Q: What are the two proteins, and how does the starting design sit?

A: The target is a TF-B3 domain-containing protein from Saliceae, possibly just one domain of it: MEAVNKVLSNSDTANKRLEFPVRSLQAFPMPDGQNSMEFVAFDRLQKPWKFKVSIRNEGRYPKPWLNGEWDDYVHEKGLKKGDKVIFTMDDQENGDRIYYIRAERKLFGKQKAVSFGAVKKFSQVE

The starting binder is a nanobody: QVKLEESGGGLVQAGGSLRLSCAASERTLVNYNSAWFRQAPGAEREFVAVILAKGDLTYYADSVKGRFTISRDNAKVTVYLQMNNLKREDTAVYFCAVMRIFSLLNVEEKVEYWGQGTQVTVSS

Backbone model:
Amino acid sequence: MEAVNKVLSNSDTANKRLEFPVRSLQAFPMPDGQNSMEFVAFDRLQKPWKFKVSIRNEGRYPKPWLNGEWDDYVHEKGLKKGDKVIFTMDDQENGDRIYYIRAERKLFGKQKAVSFGAVKKFSQVE
Amino acid sequence: QVKLEESGGGLVQAGGSLRLSCAASERTLVNYNSAWFRQAPGAEREFVAVILAKGDLTYYADSVKGRFTISRDNAKVTVYLQMNNLKREDTAVYFCAVMRIFSLLNVEEKVEYWGQGTQVTVSS
């Protein structure tokens, strides 16, 4: 089940946070009285990434942001403007929710899975 | 009645290793997430590591990353914590814990069953 699907803006890679649509907040339940929550997402290599979702009210509209290890993820995966980041969630029968993260990049006019990060220094196939 | 029985604690010199075990009395606990917590004298209990029921996915507290490894054996309904390169600050009572839902915000609140704890003492 998809939680967030976003084509990265320049600021998403430059400002150490991912801004995403308010509608995606449903995937990140906040405790009562709180405007943030932390979660772990696993990448395709099963590496955990700790993220924080926060809600900021600037002007008329809430602005959901994701930070925590976002900048580390961007750097490790070599993400840039125009890449797509996808968060998914898998709701288990025991009531647990497991988050996953991946990225895609258009190559030759098609979206392809992106396998960068720590292994971009050693070509990795996914 | 669900029981979690820790073993493997003891006295070890700094730089040494220990392996903790947590055996569950009920096979249904293979479908739970399993975690280790620890409590040093005078401190609040803190999260150490978790292994998720799905995919054996793991997550570690920053203070133990690269030194500790959580694993499990579903046939024995047993969870392990391999602790390498131990430091004085690792001295604590270590608790096995299980929960159906893992949440970083309130990990301890989600715990459904606790072990009684096993002492780990790291001498310098």
């Amino acid at each position: 089940m998809e939680a967030v699907n976003k084509v990265l803006s320049n600021s998403d890679t430059a400002n150490k946070r991912l801004e995403f649509p308010v509608r995606s907040l449903q995937a990140f339940p906040m405790p009562d009285g709180q405007n943030s929550m932390e979660f772990v997402a696993f990448d395709r290599l099963q590496k955990p990434w700790k993220f924080k979702v926060s809600i900021r009210n600037e002007g008329r509209y809430p602005k959901p942001w994701l930070n925590g290890e976002w900048d580390d993820y961007v750097h490790e995966k070599g993400l840039k403007k125009g890449d797509k980041v996808i968060f998914t969630m898998d709701d288990q029968e025991n009531g647990d929710r497991i988050y996953y993260i991946r990225a895609e990049r258009k190559l030759f006019g098609k979206q392809k899975a992106v396998s960068f990060g720590a292994v971009k220094k050693f070509s990795q196939v996914e | 009645q669900v029981k979690l029985e820790e073993s493997g604690g003891g006295l070890v010199q700094a730089g040494g290793s220990l392996r903790l075990s947590c055996a569950a009395s009920e096979r249904t606990l293979v479908n739970y997430n399993s975690a280790w917590f620890r409590q040093a004298p005078g401190a609040e209990r803190e999260f150490v590591a978790v292994i998720l029921a799905k995919g054996d996915l793991t997550y570690y507290a920053d203070s133990v990353k690269g030194r500790f490894t959580i694993s499990r054996d579903n046939a024995k309904v047993t969870v392990y914590l391999q602790m390498n390169n131990l430091k004085r600050e690792d001295t604590a009572v270590y608790f096995c814990a299980v929960m159906r839902i893992f949440s970083l915000l309130n990990v301890e609140e989600k715990v459904e069953y606790w072990g009684q704890g096993t002492q780990v003492t790291v001498s310098s």

Every structure and effect on binding here is a computer prediction, not a measurement. Residues are numbered sequentially along each chain, not by an antibody scheme.

The binder covers target strands and an adjoining loop. From CDR2, L52, L57 and Y59 rest on a largely hydrophobic surface including the target's V40, F42, P48, I98 and Y100, while K54 forms a salt bridge with target D90. CDR1 and CDR3 hydrogen-bond to target N94 and D96. Further along CDR3, L104 lies against target E38, F39, V40 and K50, and L105 against target P31.

Q: What does A53->N + F102->Q do to the binder?

A: It ranks far worse, with no reliable pose predicted. In the starting design, A53 in CDR2 grazes target N94, and F102 in CDR3 hydrogen-bonds through its backbone to target D96. Both replacements are more polar, but their effects cannot be separated.

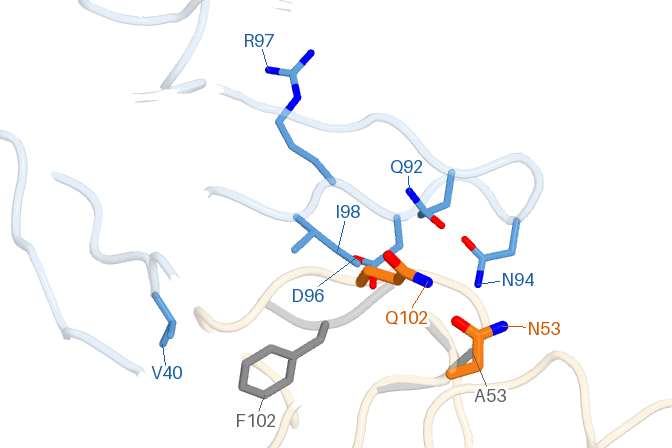
A53->N + F102->Q overlaid on the starting pose, with old side chains gray, new ones orange and target residues, including V40, N94 and D96, blue. Only one of the repeated predictions is pictured each time, with dashes for its possible hydrogen bonds; a bond that most other predictions lack is treated as absent in the text.

Q: And T58->L, in CDR2?

A: This variant is far inferior by the score and has no dependable placement. Threonine only brushes target F42 and P48, so the contacts do not explain the drop.

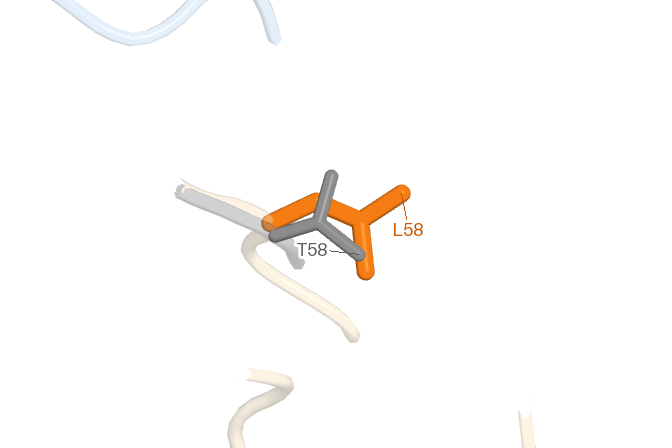
T58->L overlaid on the starting pose, with no target residue near enough to draw.

Q: How does L104->F fare in CDR3?

A: It ranks worse. Leucine fits against target E38, F39, V40 and K50, whereas phenylalanine keeps only V40. The binder's R100 also stops packing against target N94. The rigid ring probably suits this site less well than an aliphatic side chain.

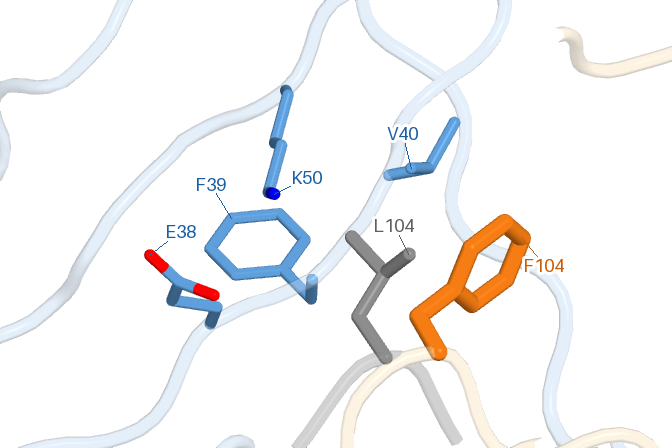
L104->F beside target E38, F39, V40 and K50.

Q: What about N33->F, in CDR1?

A: It ranks far worse, and the binding arrangement becomes uncertain. Asparagine hydrogen-bonds to target D96. Phenylalanine cannot replace that bond and would put a bulky nonpolar ring beside a carboxylate, a likely cause of the loss.

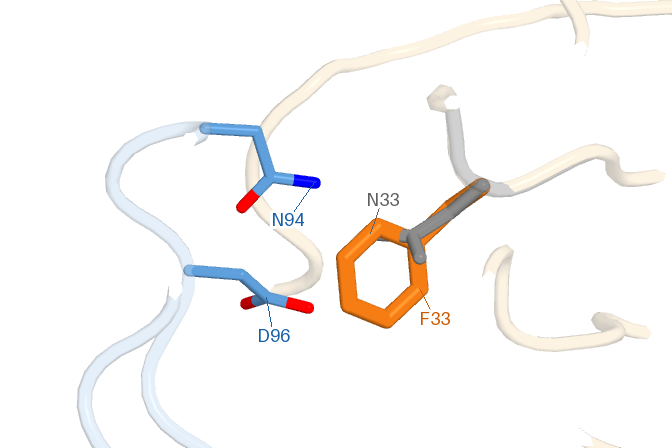
N33->F overlaid on the starting pose, near target N94 and D96.

Q: What comes of G55->K + L104->V?

A: The pair is superior by the score and becomes the working design. Valine, though smaller, retains leucine's contacts with target E38, F39, V40 and K50. In CDR2, glycine skims target Q46, and lysine lightly touches both Q46 and Y100. The contacts change too little to explain the gain, and neither mutation can be credited alone.

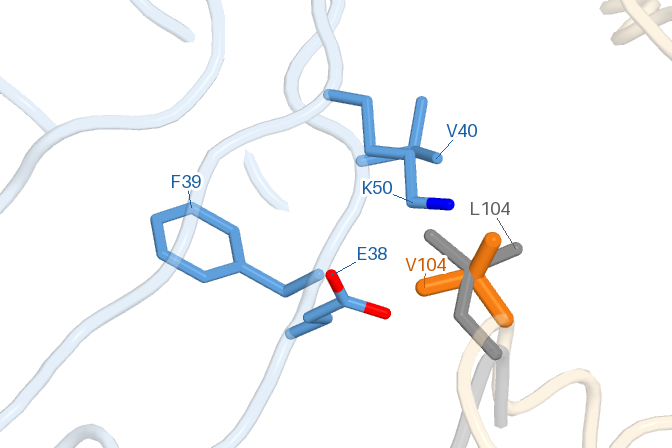
L104->V beside target E38, F39, V40 and K50.

Q: How does I101->M, in CDR3, compare with that?

A: It ranks about the same and is not kept. Both side chains lie against target G95. Glycine offers mostly backbone to rest on, which may be why either hydrophobic shape serves.

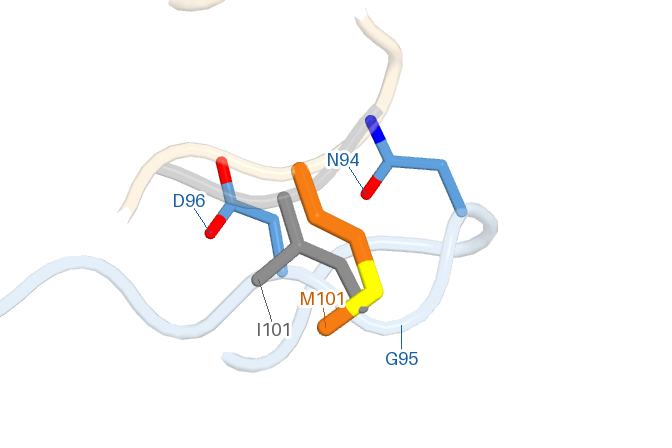
I101->M near target N94, G95 and D96.

Q: What happens with Y59->W, in CDR2?

A: The variant ranks far worse and yields no trustworthy pose. Tyrosine covers target V40 and P48, a natural pairing of an aromatic ring with valine and proline. Tryptophan is also aromatic, but its shape may not fit there.

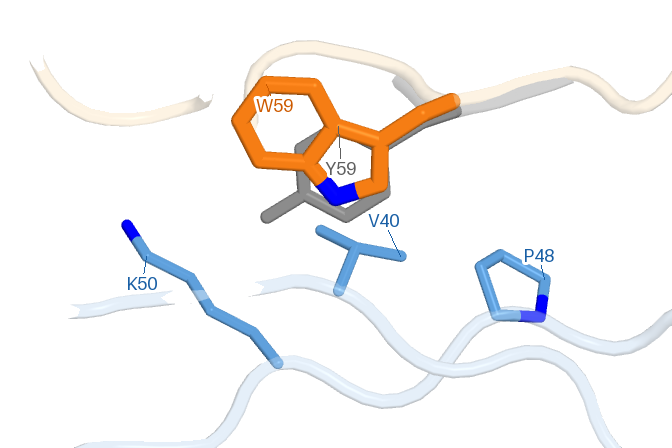
Y59->W near target V40, P48 and K50.

Q: And L57->Y, in the same loop?

A: By the score it is far inferior, with the complex left uncertain. Leucine nestles against target F42, Q46 and Y100. A longer, flat side chain with a polar tip probably cannot sit there the same way.

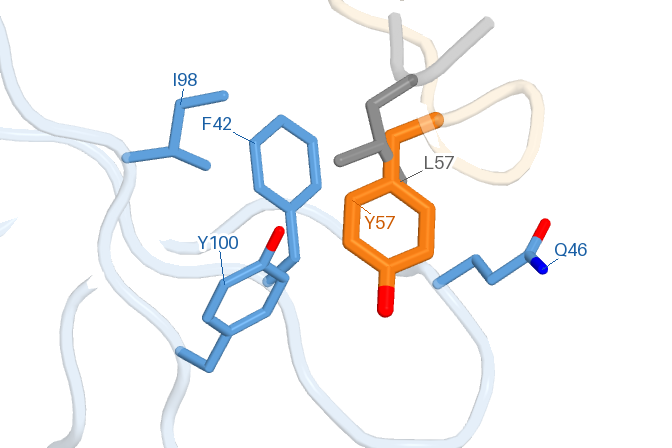
L57->Y near target F42, Q46, I98 and Y100.

Q: What does T58->W do?

A: It ranks worse. Tryptophan keeps threonine's faint contacts with target F42 and P48 and adds an equally faint one with Q46. The larger change is nearby: binder K54 loses its salt bridge to target D90 and its packing on Q92 and I98, while binder K55 takes over D90 and I98. This suggests that CDR2 shifts into a less favorable arrangement.

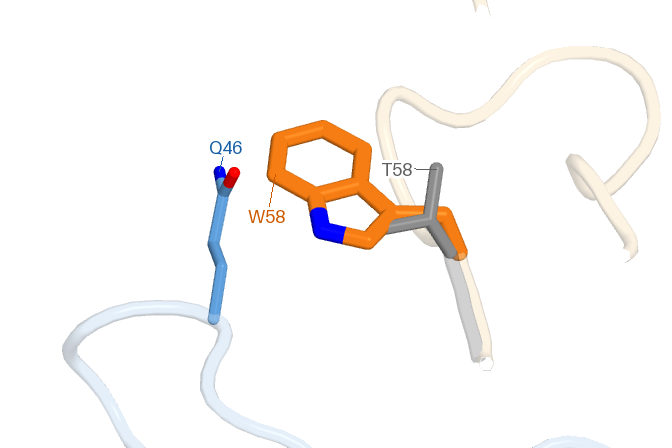
T58->W beside target Q46.

Q: How about V104->F?

A: It is inferior by the score. As before, phenylalanine holds target V40 but gives up E38, F39 and K50. Binder I101 gains contact with target D96, but L52 leaves target I98 and R100 loses its backbone hydrogen bond to target N94. The ring appears to disturb the interface beyond its own site.

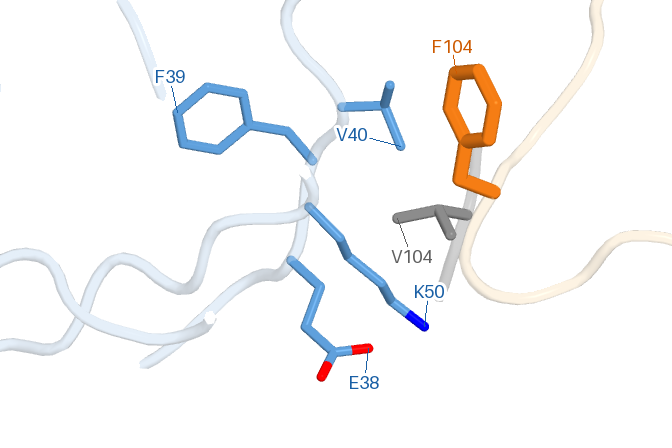
V104->F beside target E38, F39, V40 and K50.

Q: Where does L57->R land?

A: It ranks far worse, without a credible pose. A long, charged side chain replaces the leucine packed against target F42, Q46 and Y100. Together with the tyrosine result, this suggests a site that prefers something compact and nonpolar.

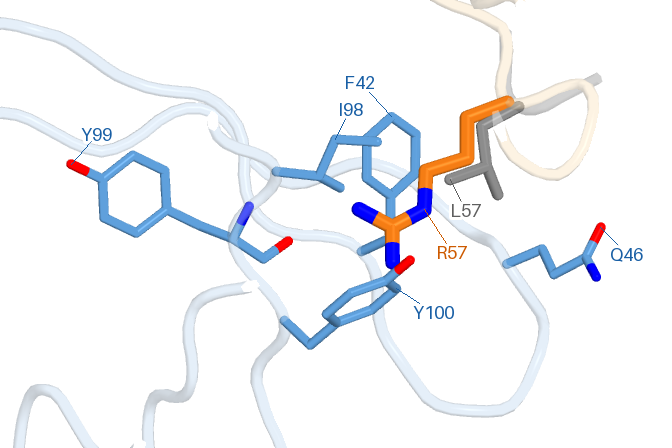
L57->R overlaid on the working design's pose, near target F42, Q46 and Y100.

Q: What about Y59->F + R100->K in the binder?

A: The pair ranks far worse, and its placement is unreliable. Phenylalanine removes the hydroxyl from the ring covering target V40 and P48. Lysine keeps the charge but alters the shape of the CDR3 arginine, which packs on target N94 and makes a backbone hydrogen bond with it. Both changes are conservative, and either or both could be responsible.

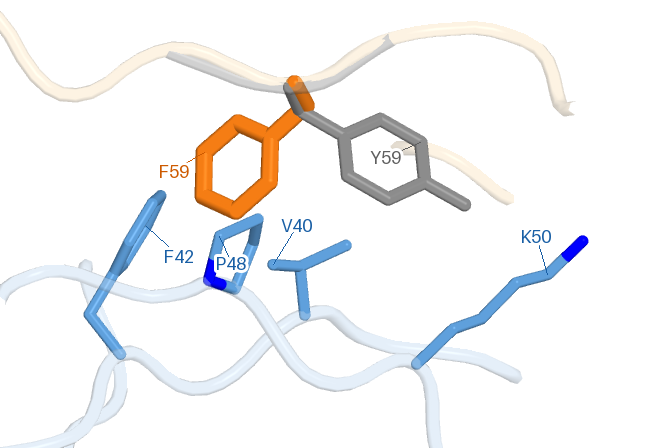
Y59->F overlaid on the working design's pose, near target V40, F42, P48 and K50.

Q: And K54->Y + I101->P?

A: This variant is far inferior by the score, with no convincing pose. Tyrosine cannot reproduce lysine's salt bridge to target D90 and may also upset its packing on Q92 and I98. Proline would constrain the CDR3 backbone where isoleucine meets target G95, between residues bonded to N94 and D96. The two possible causes cannot be told apart.

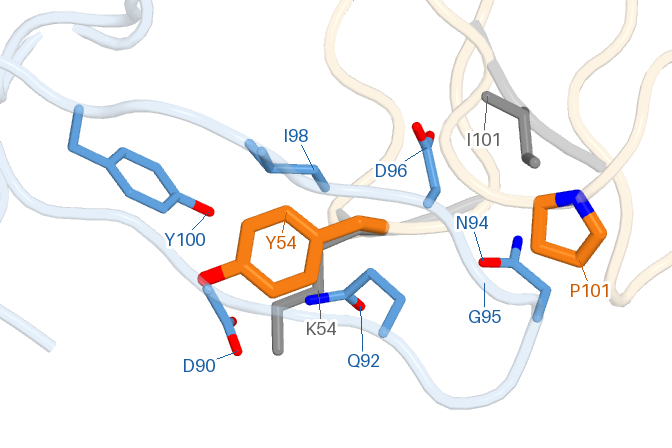
K54->Y + I101->P overlaid on the working design's pose, near target D90, Q92, G95 and I98.

Q: What is the result of Y59->I?

A: It ranks far worse, leaving the pose in doubt. Isoleucine is hydrophobic but lacks the flat ring that spans target V40 and P48. Since tryptophan also fares badly, the site seems to favor tyrosine's particular shape or hydroxyl over hydrophobicity alone.

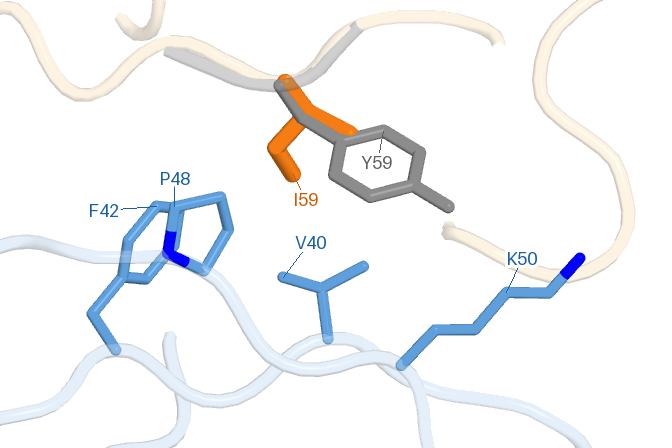
Y59->I overlaid on the working design's pose, near target V40, F42, P48 and K50.

Q: How does F102->M do?

A: It ranks worse. The backbone hydrogen bond to target D96 survives, but binder I101 loses target G95, and V104 loses E38 and F39. Binder L105 picks up target K50. The phenyl ring may brace CDR3 so that its neighbors reach the target, which flexible methionine would do less well.

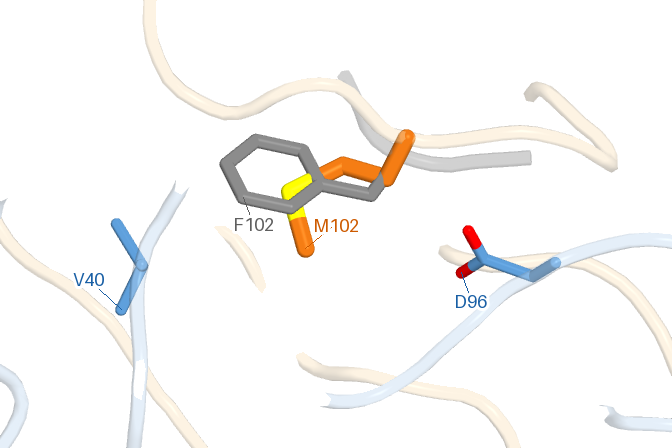
F102->M near target V40 and D96.

Q: What does L105->T, in CDR3, bring?

A: It ranks far better and becomes the working design. By this stage leucine makes only glancing contact with target E38, whereas threonine hydrogen-bonds to that residue's backbone. A small polar side chain satisfying an exposed backbone group on a strand plausibly accounts for the gain, which comes despite binder K54 losing contact with target Q92.

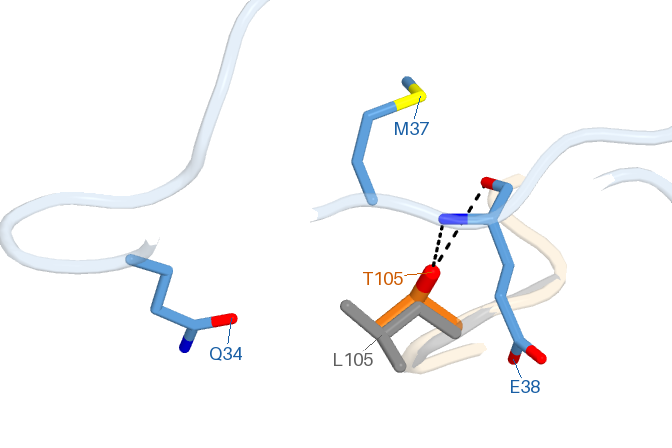
L105->T near target Q34, M37 and E38.

Q: And T58->R?

A: It is about level by the score and is not carried forward. Like threonine, arginine only grazes target F42 and P48. The two polar residues tried here outrank leucine and tryptophan, so an exposed position may be the reason, though the contacts do not settle it.

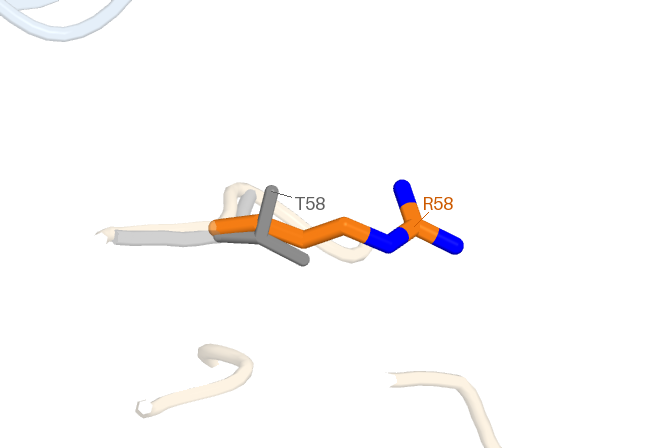
T58->R, with no target residue near enough to draw.

Q: Which design is best overall?

A: The one carrying G55->K + L104->V + L105->T ranks far better than the start and has a confidently predicted interface: QVKLEESGGGLVQAGGSLRLSCAASERTLVNYNSAWFRQAPGAEREFVAVILAKKDLTYYADSVKGRFTISRDNAKVTVYLQMNNLKREDTAVYFCAVMRIFSVTNVEEKVEYWGQGTQVTVSS

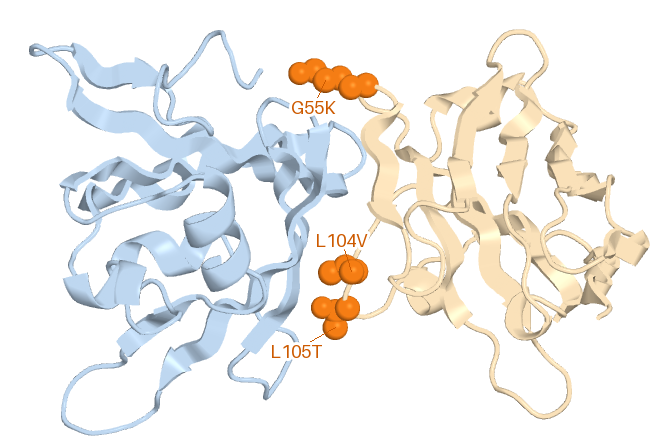
The final complex, with the target pale blue, the binder pale orange and side chains that differ from the start as orange spheres.

Q: What does this target want from a binder?

A: In CDR2, the predictions favor leucine at 57 against target F42, Q46 and Y100, and tyrosine at 59 over target V40 and P48. Binder L52 and the K54 salt bridge to target D90 complete that patch, although neither is tested alone.

Around target N94 to D96, they favor a hydrogen-bonding asparagine at binder position 33 and phenylalanine at 102, with R100 retained and either isoleucine or methionine at 101. Along target E38 to V40, they favor a compact aliphatic residue at 104 and threonine at 105 to reach the backbone. Lysine at 55 is supported only together with valine at 104.

The changes to avoid, by these predictions, are phenylalanine at 33 or 104, tyrosine or arginine at 57, leucine or tryptophan at 58, tryptophan or isoleucine at 59, and methionine at 102.